Designing a minibinder against a bacterial methyltransferase domain protein

The site on this bacterial methyltransferase domain protein posed a problem of mixed chemistry. Its helices and loops placed aliphatic and aromatic side chains among charged and polar ones, so a binder had to fit an uneven surface while offsetting the cost of stripping water from it.

The target sequence was: MIERYSKRLDQLGHDVRTLGWGSLEQQRHRFMQTLCCKNFANDKSILDIGCGFGDYLAYLIEKNIPFKNYKGIDINPDLIDQCIKIWKGRNFHASFRVENITEGGQKKSIADIGIMLGLLNLNHYGKIDNYNYSFNLIRNAFSLVSETLIVDFLSSKLTPQYPKEEFVFYHDPSAILEFVLSLTSNVVLKHDYAPIPQKEFMLFLYK

The starting design, a helical minibinder of 79 residues, was: SLERQFDDLADQLEEVLRIVDEGERAAEEAGEDPENSPAADEVYAEYGLTRGQAASLAGILYGRAAYTLNQMKAEEARS

The two are predicted to dock like this:
Amino acid sequence: MIERYSKRLDQLGHDVRTLGWGSLEQQRHRFMQTLCCKNFANDKSILDIGCGFGDYLAYLIEKNIPFKNYKGIDINPDLIDQCIKIWKGRNFHASFRVENITEGGQKKSIADIGIMLGLLNLNHYGKIDNYNYSFNLIRNAFSLVSETLIVDFLSSKLTPQYPKEEFVFYHDPSAILEFVLSLTSNVVLKHDYAPIPQKEFMLFLYK
Amino acid sequence: SLERQFDDLADQLEEVLRIVDEGERAAEEAGEDPENSPAADEVYAEYGLTRGQAASLAGILYGRAAYTLNQMKAEEARS
Repeated sequence: MIERYSKRLDQLGHDVRTLGWGSLEQQRHRFMQTLCCKNFANDKSILDIGCGFGDYLAYLIEKNIPFKNYKGIDINPDLIDQCIKIWKGRNFHASFRVENITEGGQKKSIADIGIMLGLLNLNHYGKIDNYNYSFNLIRNAFSLVSETLIVDFLSSKLTPQYPKEEFVFYHDPSAILEFVLSLTSNVVLKHDYAPIPQKEFMLFLYK
Repeated sequence: SLERQFDDLADQLEEVLRIVDEGERAAEEAGEDPENSPAADEVYAEYGLTRGQAASLAGILYGRAAYTLNQMKAEEARS
């Protein structure tokens, strides 16, 4: 009985890999880096800023990572509508809401641990200053959490194999570190991983 | 039932994989790179998706199917 379902799952995994969907493995590699934060526990709430389809929630469930509840926010109402359909059911302890944090002004935290992944990579071409945009979002996101903010970036310390893309923005790790140290003295910067031939880095801001 | 939940998730994943295959065929017929193909993008758009959204959905469906199978294994071990 179970063997039939195991064989089906194995074939589906092969079909996904055969279609050349390395982006799934790249994304999971990034999600794995967030587990360096050892605060995850069954009494912690999680805020996923820019949650997309709830990919991070799927990762937590698959890896049996404990959490109290999960709140996904995204500015795209179509993605939130799909999240509500995909994640229907009280067994996931998840809620989803359309929200834009660029305005700030929130005085109370809404979760213990926040993640903000893949959200700061867009090049604004000088229409707004890319660093000021990133700093504002990080400041606002940090005010929404009571314990930890985890955020990632494409690194300006490019590898020779990866061509620079015009429409994305690469952050200088030292510039971002200097900024986040103005928000808290308790910071970890992780620059030891490369899910693609490009360096990325992740910052852990603790209150 | 868990068996029904698994089959439903697997069926949905197979549907997403078919959509992507259709898009990749469209890119090939147009002589375009499948990862950056206007022809493929038109295929995905008929289903309300981008290429990136299709990839995310496939990963989510696979992960949920894997989780359901683990629950089925746990229940069989108790019986």

Every structure and binding outcome here was computed, and none was measured. Each trial was made on the running best, initially the starting design, which could not be placed on the target with confidence.

Trial 1 made the replacement p.Glu14Val in the binder's first helix, where the glutamate had no reliable contacts. As a variant of the running best, it was predicted to be an equally effective binder. Its placement remained uncertain, and it was not kept.

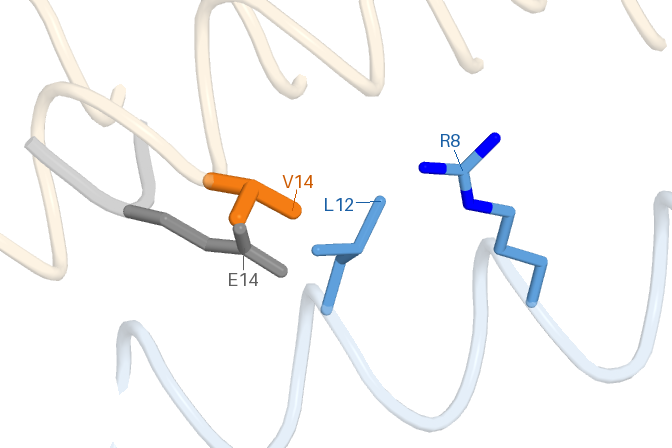
The p.Glu14Val replacement beside target Arg8 and Leu12, with the old side chain gray, the new one orange and target residues blue. Here and below, any dashes link polar atoms that lie close in one sampled model; a bond that most other predictions lack is treated as absent in the text.

Trial 2 made p.Leu13Met, exchanging a first-helix leucine of unknown contacts for a more flexible hydrophobic residue. With this replacement, the binder was expected to bind about as before. No dependable docking emerged, and leucine stayed.

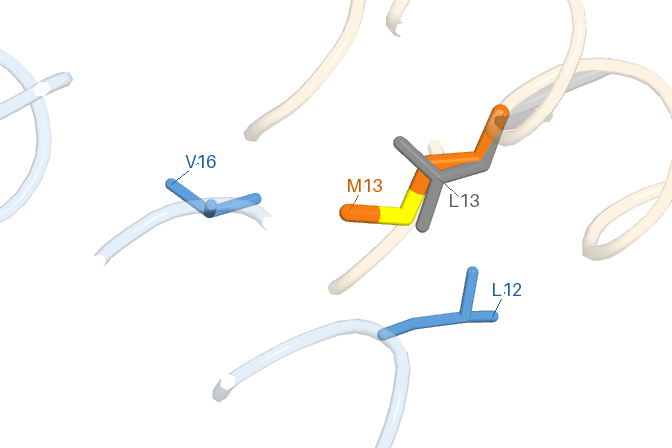
The p.Leu13Met replacement beside target Leu12 and Val16.

Trial 3 combined p.Asp11Ser + p.Ala58Arg, in the binder's first and third helices, where neither old residue had assignable partners. The pair was predicted to come out behind the running best. Without a trustworthy complex, the loss could not be explained or traced to either replacement.

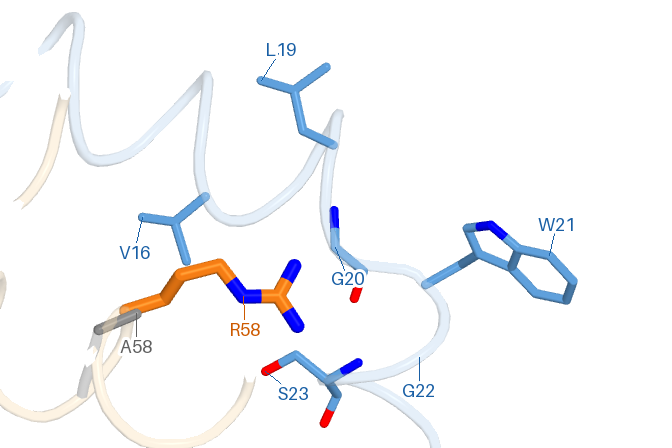
The p.Ala58Arg replacement near target Val16, Leu19 and Trp21, with the old binder laid onto the new pose.

Trial 4 paired p.Ala10Gln + p.Lys73Ile, again in the first and third helices and again at positions with unresolved contacts. This variant was computed to be a weaker binder and was dropped. Its docking was too uncertain to show why.

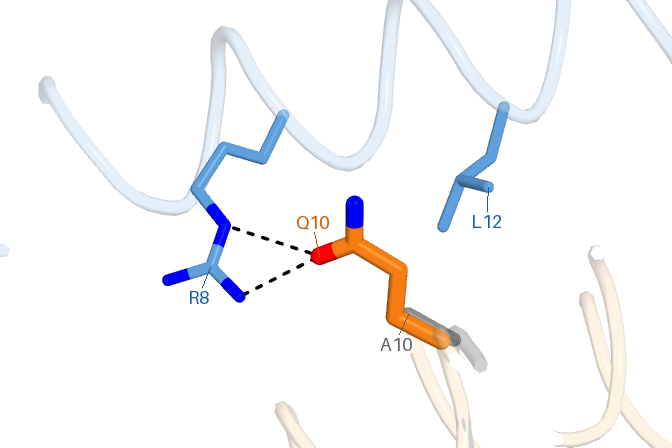
The p.Ala10Gln replacement near target Arg8 and Leu12, with the old binder laid onto the new pose.

Trial 5 made p.Ile60Met in the third helix, where the isoleucine's partners were undetermined. With methionine in place, modelled binding was about the same. The binder still had no settled position, and isoleucine was retained.

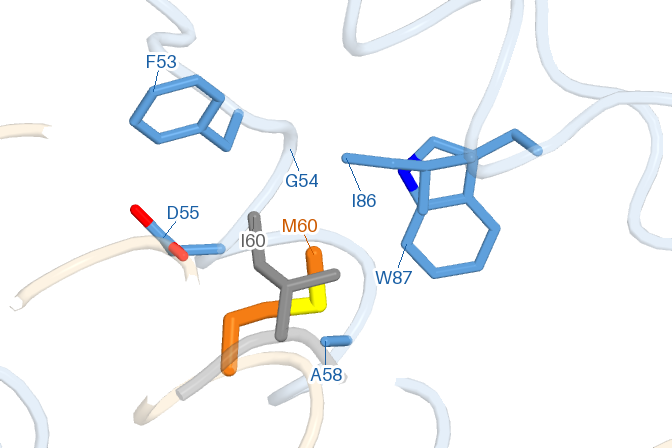
The p.Ile60Met replacement among target Phe53, Asp55, Ala58 and Trp87.

Trial 6 made p.Asp7Glu, lengthening a first-helix acid that had no established partner. It was expected to finish level with the running best. The extra reach left the docking unresolved, and the starting design stood.

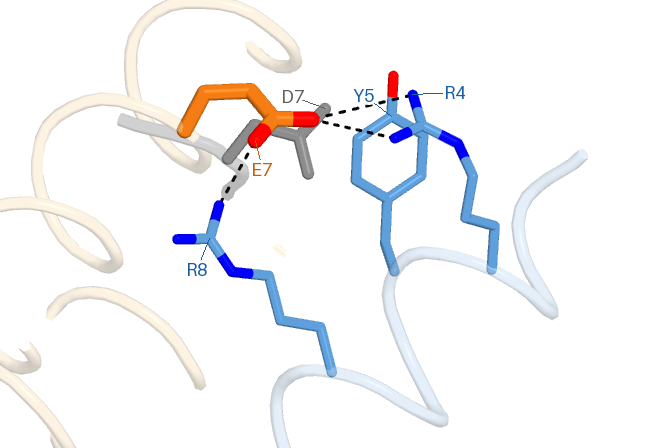
The p.Asp7Glu replacement beside target Arg4, Tyr5 and Arg8.

Trial 7 made p.Arg64Leu in the third helix, where the arginine likewise had no reliable contacts. The variant was predicted to be a far stronger binder and became the running best. The complex was now confidently modelled, with binder Leu64 against target Trp87, Arg90 and Phe92. Leucine probably suited the two aromatic rings, whereas arginine would have brought a positive charge into a largely nonpolar patch beside another arginine.

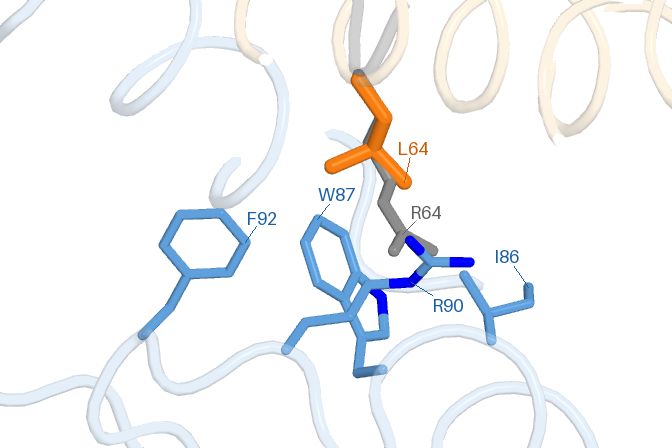
The p.Arg64Leu replacement among target Ile86, Trp87, Arg90 and Phe92.

Trial 8 made p.Ile60Tyr. In the running best, binder Ile60 rested against target Phe53, Asp55, Ala58 and Trp87. With tyrosine there, the binder was expected to bind more loosely, so isoleucine stayed. Tyrosine kept those neighbours, added target Gly54 and Ile86, and hydrogen-bonded to Trp87 and the Phe53 backbone. However, binder Leu17 lost target Val16 and Leu19, and binder Ser56 lost its hydrogen bond to target Asp55. The large ring may have displaced the binder enough to outweigh its local gains.

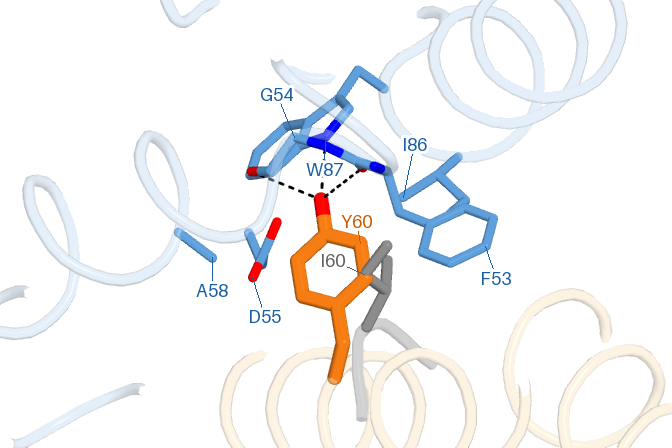
The p.Ile60Tyr replacement among target Phe53, Gly54, Asp55, Ala58, Ile86 and Trp87.

Trial 9 made p.Met72Trp, at a third-helix methionine that touched target Ile2 and Tyr5. It was predicted to come out level with the running best and was not kept. Tryptophan touched the same residues. Binder Glu3 and Lys73 gained hydrogen bonds to target Tyr5 and Ser6, respectively, and binder Leu69 reached target Ile2. Meanwhile, binder Phe6 left target Arg8, and binder Asp7 lost its salt bridge to target Arg4. Gains and losses plausibly cancelled.

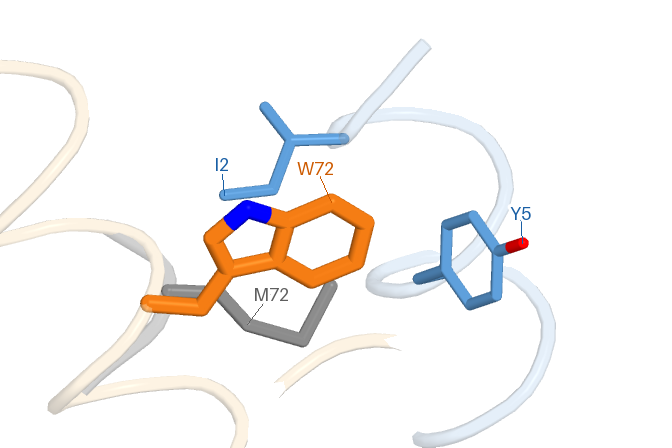
The p.Met72Trp replacement beside target Ile2 and Tyr5.

Trial 10 made p.Phe6Trp, enlarging a first-helix ring that lay against target Tyr5, Arg8 and Leu9. The variant was modelled as an equally effective binder, and phenylalanine stayed. Tryptophan kept the same partners, while binder Asp7, Ala10 and Ala66 lost contact with target Arg4, Arg8 and Leu9, respectively. The extra bulk seemed tolerated but found nothing new to cover.

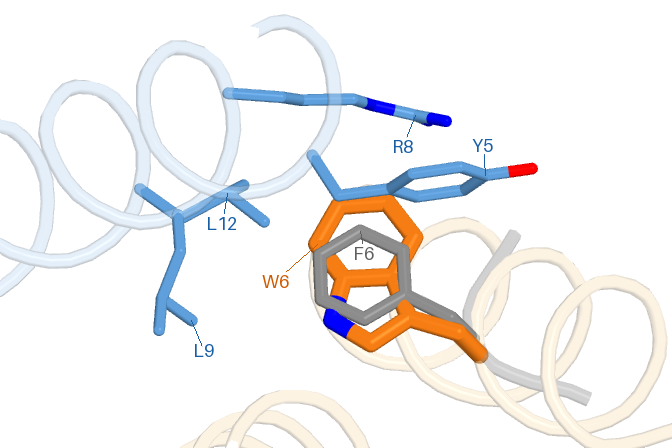
The p.Phe6Trp replacement beside target Tyr5, Arg8, Leu9 and Leu12.

Trial 11 made p.Ile60Asn, at the isoleucine seated among target Phe53, Asp55, Ala58 and Trp87. With this replacement, the binder was predicted to bind more loosely, and it was set aside. Asparagine hydrogen-bonded to target Asp55 and the Phe53 backbone, and binder Arg51 gained a hydrogen bond to the backbone of target Leu19, but position 60 no longer packed against Phe53 or Trp87. Together with the tyrosine result, this suggested a preference for a medium-sized nonpolar side chain. The neutral methionine result was compatible, although it came from an uncertain complex.

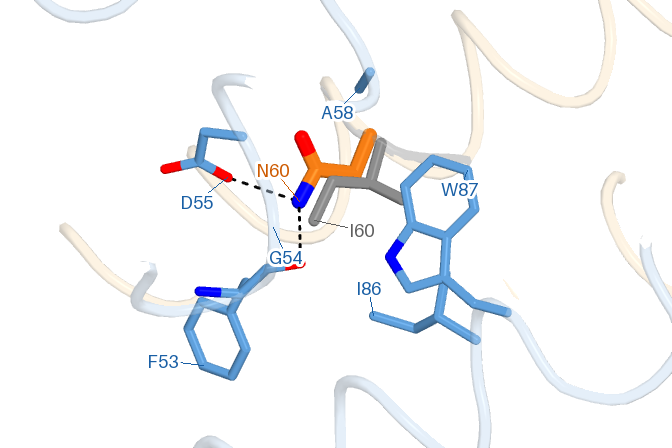
The p.Ile60Asn replacement among target Phe53, Asp55, Ala58 and Trp87.

Trial 12 combined p.Gln5Glu + p.Met72Trp. Binder Gln5, in the first helix, had no lasting target contact, while Met72 touched target Ile2 and Tyr5. The pair was predicted to come out ahead of the running best, and both replacements were carried forward. Binder Glu5 formed a salt bridge with target Arg90, and Trp72 kept the methionine's partners. As in trial 9, binder Glu3 and Lys73 gained hydrogen bonds, while Phe6 and Asp7 lost their arginine contacts. Since tryptophan alone had been neutral, the new salt bridge was the likely difference, though glutamate was never tried alone and might have needed its partner.

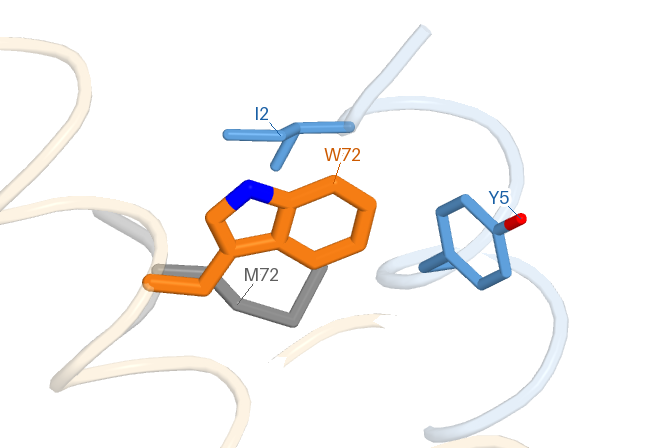
The p.Met72Trp replacement in trial 12, beside target Ile2 and Tyr5.

Trial 13 made p.Glu3Asp, shortening a first-helix acid that leaned on target Tyr5 and hydrogen-bonded to it. The variant was expected to be an equally effective binder and was not kept. Aspartate still touched the tyrosine but lost the hydrogen bond. Binder Lys73 also lost its bond to target Ser6, while binder Phe6 regained target Arg8. Those hydrogen bonds may have been worth little, or the recovered packing may have compensated.

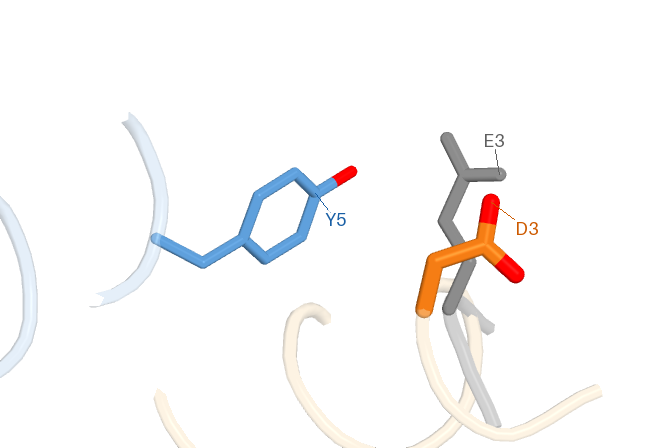
The p.Glu3Asp replacement beside target Tyr5.

Trial 14 combined p.Phe6Leu + p.Leu57Ile. Binder Phe6 touched target Tyr5 and Leu9, and third-helix Leu57 touched target Ile86. With both replacements, modelled binding was looser, and neither was kept. Binder Ile57 added target Phe53, but Leu6 reached only target Tyr5. Binder Ala65 took over from Ala66 against target Leu9, binder Asp7 replaced Glu3 in hydrogen-bonding to target Tyr5, and binder Lys73 lost target Ser6. Removing the ring may have cost useful packing, which would fit the tolerance of tryptophan there, but the two effects were not separated.

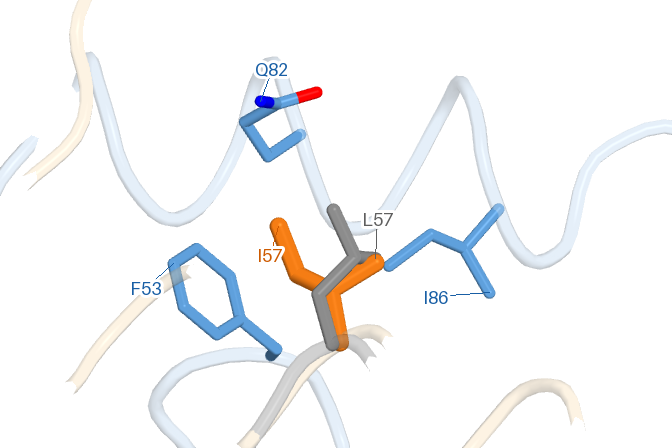
The p.Leu57Ile replacement beside target Phe53, Gln82 and Ile86.

Trial 15 made p.Gly63Val, at a third-helix glycine with no persistent target contact. It was predicted to come out far ahead of the running best and was adopted. Binder Val63 lay against target Ala58 and Glu62. It probably filled space left empty by glycine, extending the nonpolar surface of binder Ile60 and Leu64. Replacing a flexible glycine may also have steadied the helix.

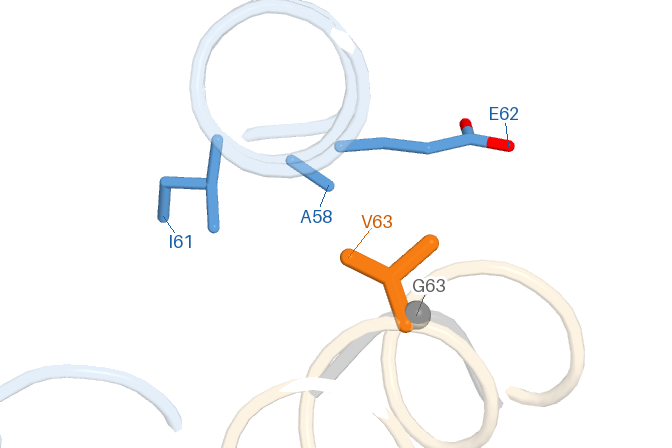
The p.Gly63Val replacement beside target Ala58, Ile61 and Glu62.

The overall best design carried p.Gln5Glu + p.Gly63Val + p.Arg64Leu + p.Met72Trp. It had a confidently modelled interface and was predicted to bind far better than the start.

Its sequence was: SLEREFDDLADQLEEVLRIVDEGERAAEEAGEDPENSPAADEVYAEYGLTRGQAASLAGILYVLAAYTLNQWKAEEARS

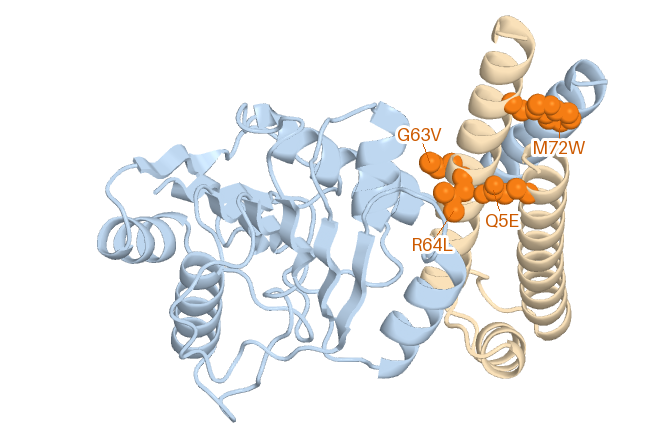
The whole final complex, with the target pale blue, the binder pale orange and side chains that differ from the start as orange spheres.

The predictions chiefly favored a nonpolar face on the binder's third helix: leucine at 64 against target Trp87, Arg90 and Phe92, valine at 63 against target Ala58 and Glu62, and a medium-sized hydrophobic residue at 60 against target Phe53 and Trp87. More tentatively, they favored an acid at binder position 5 facing target Arg90 and an aromatic ring at 6 over target Tyr5 and Leu9. Position 72 accepted methionine or tryptophan.

The final model also placed binder Leu13, Leu17 and Val20 along the hydrophobic stretch of target Leu12, Val16, Leu19 and Trp21, and binder Asp7, Asp11 and Glu14 around target Arg8, though no trial probed these in a confident complex. The predictions argued against arginine at 64, glycine at 63, and either a bulky ring or a small polar side chain at 60, where added hydrogen bonds did not appear to repay lost packing.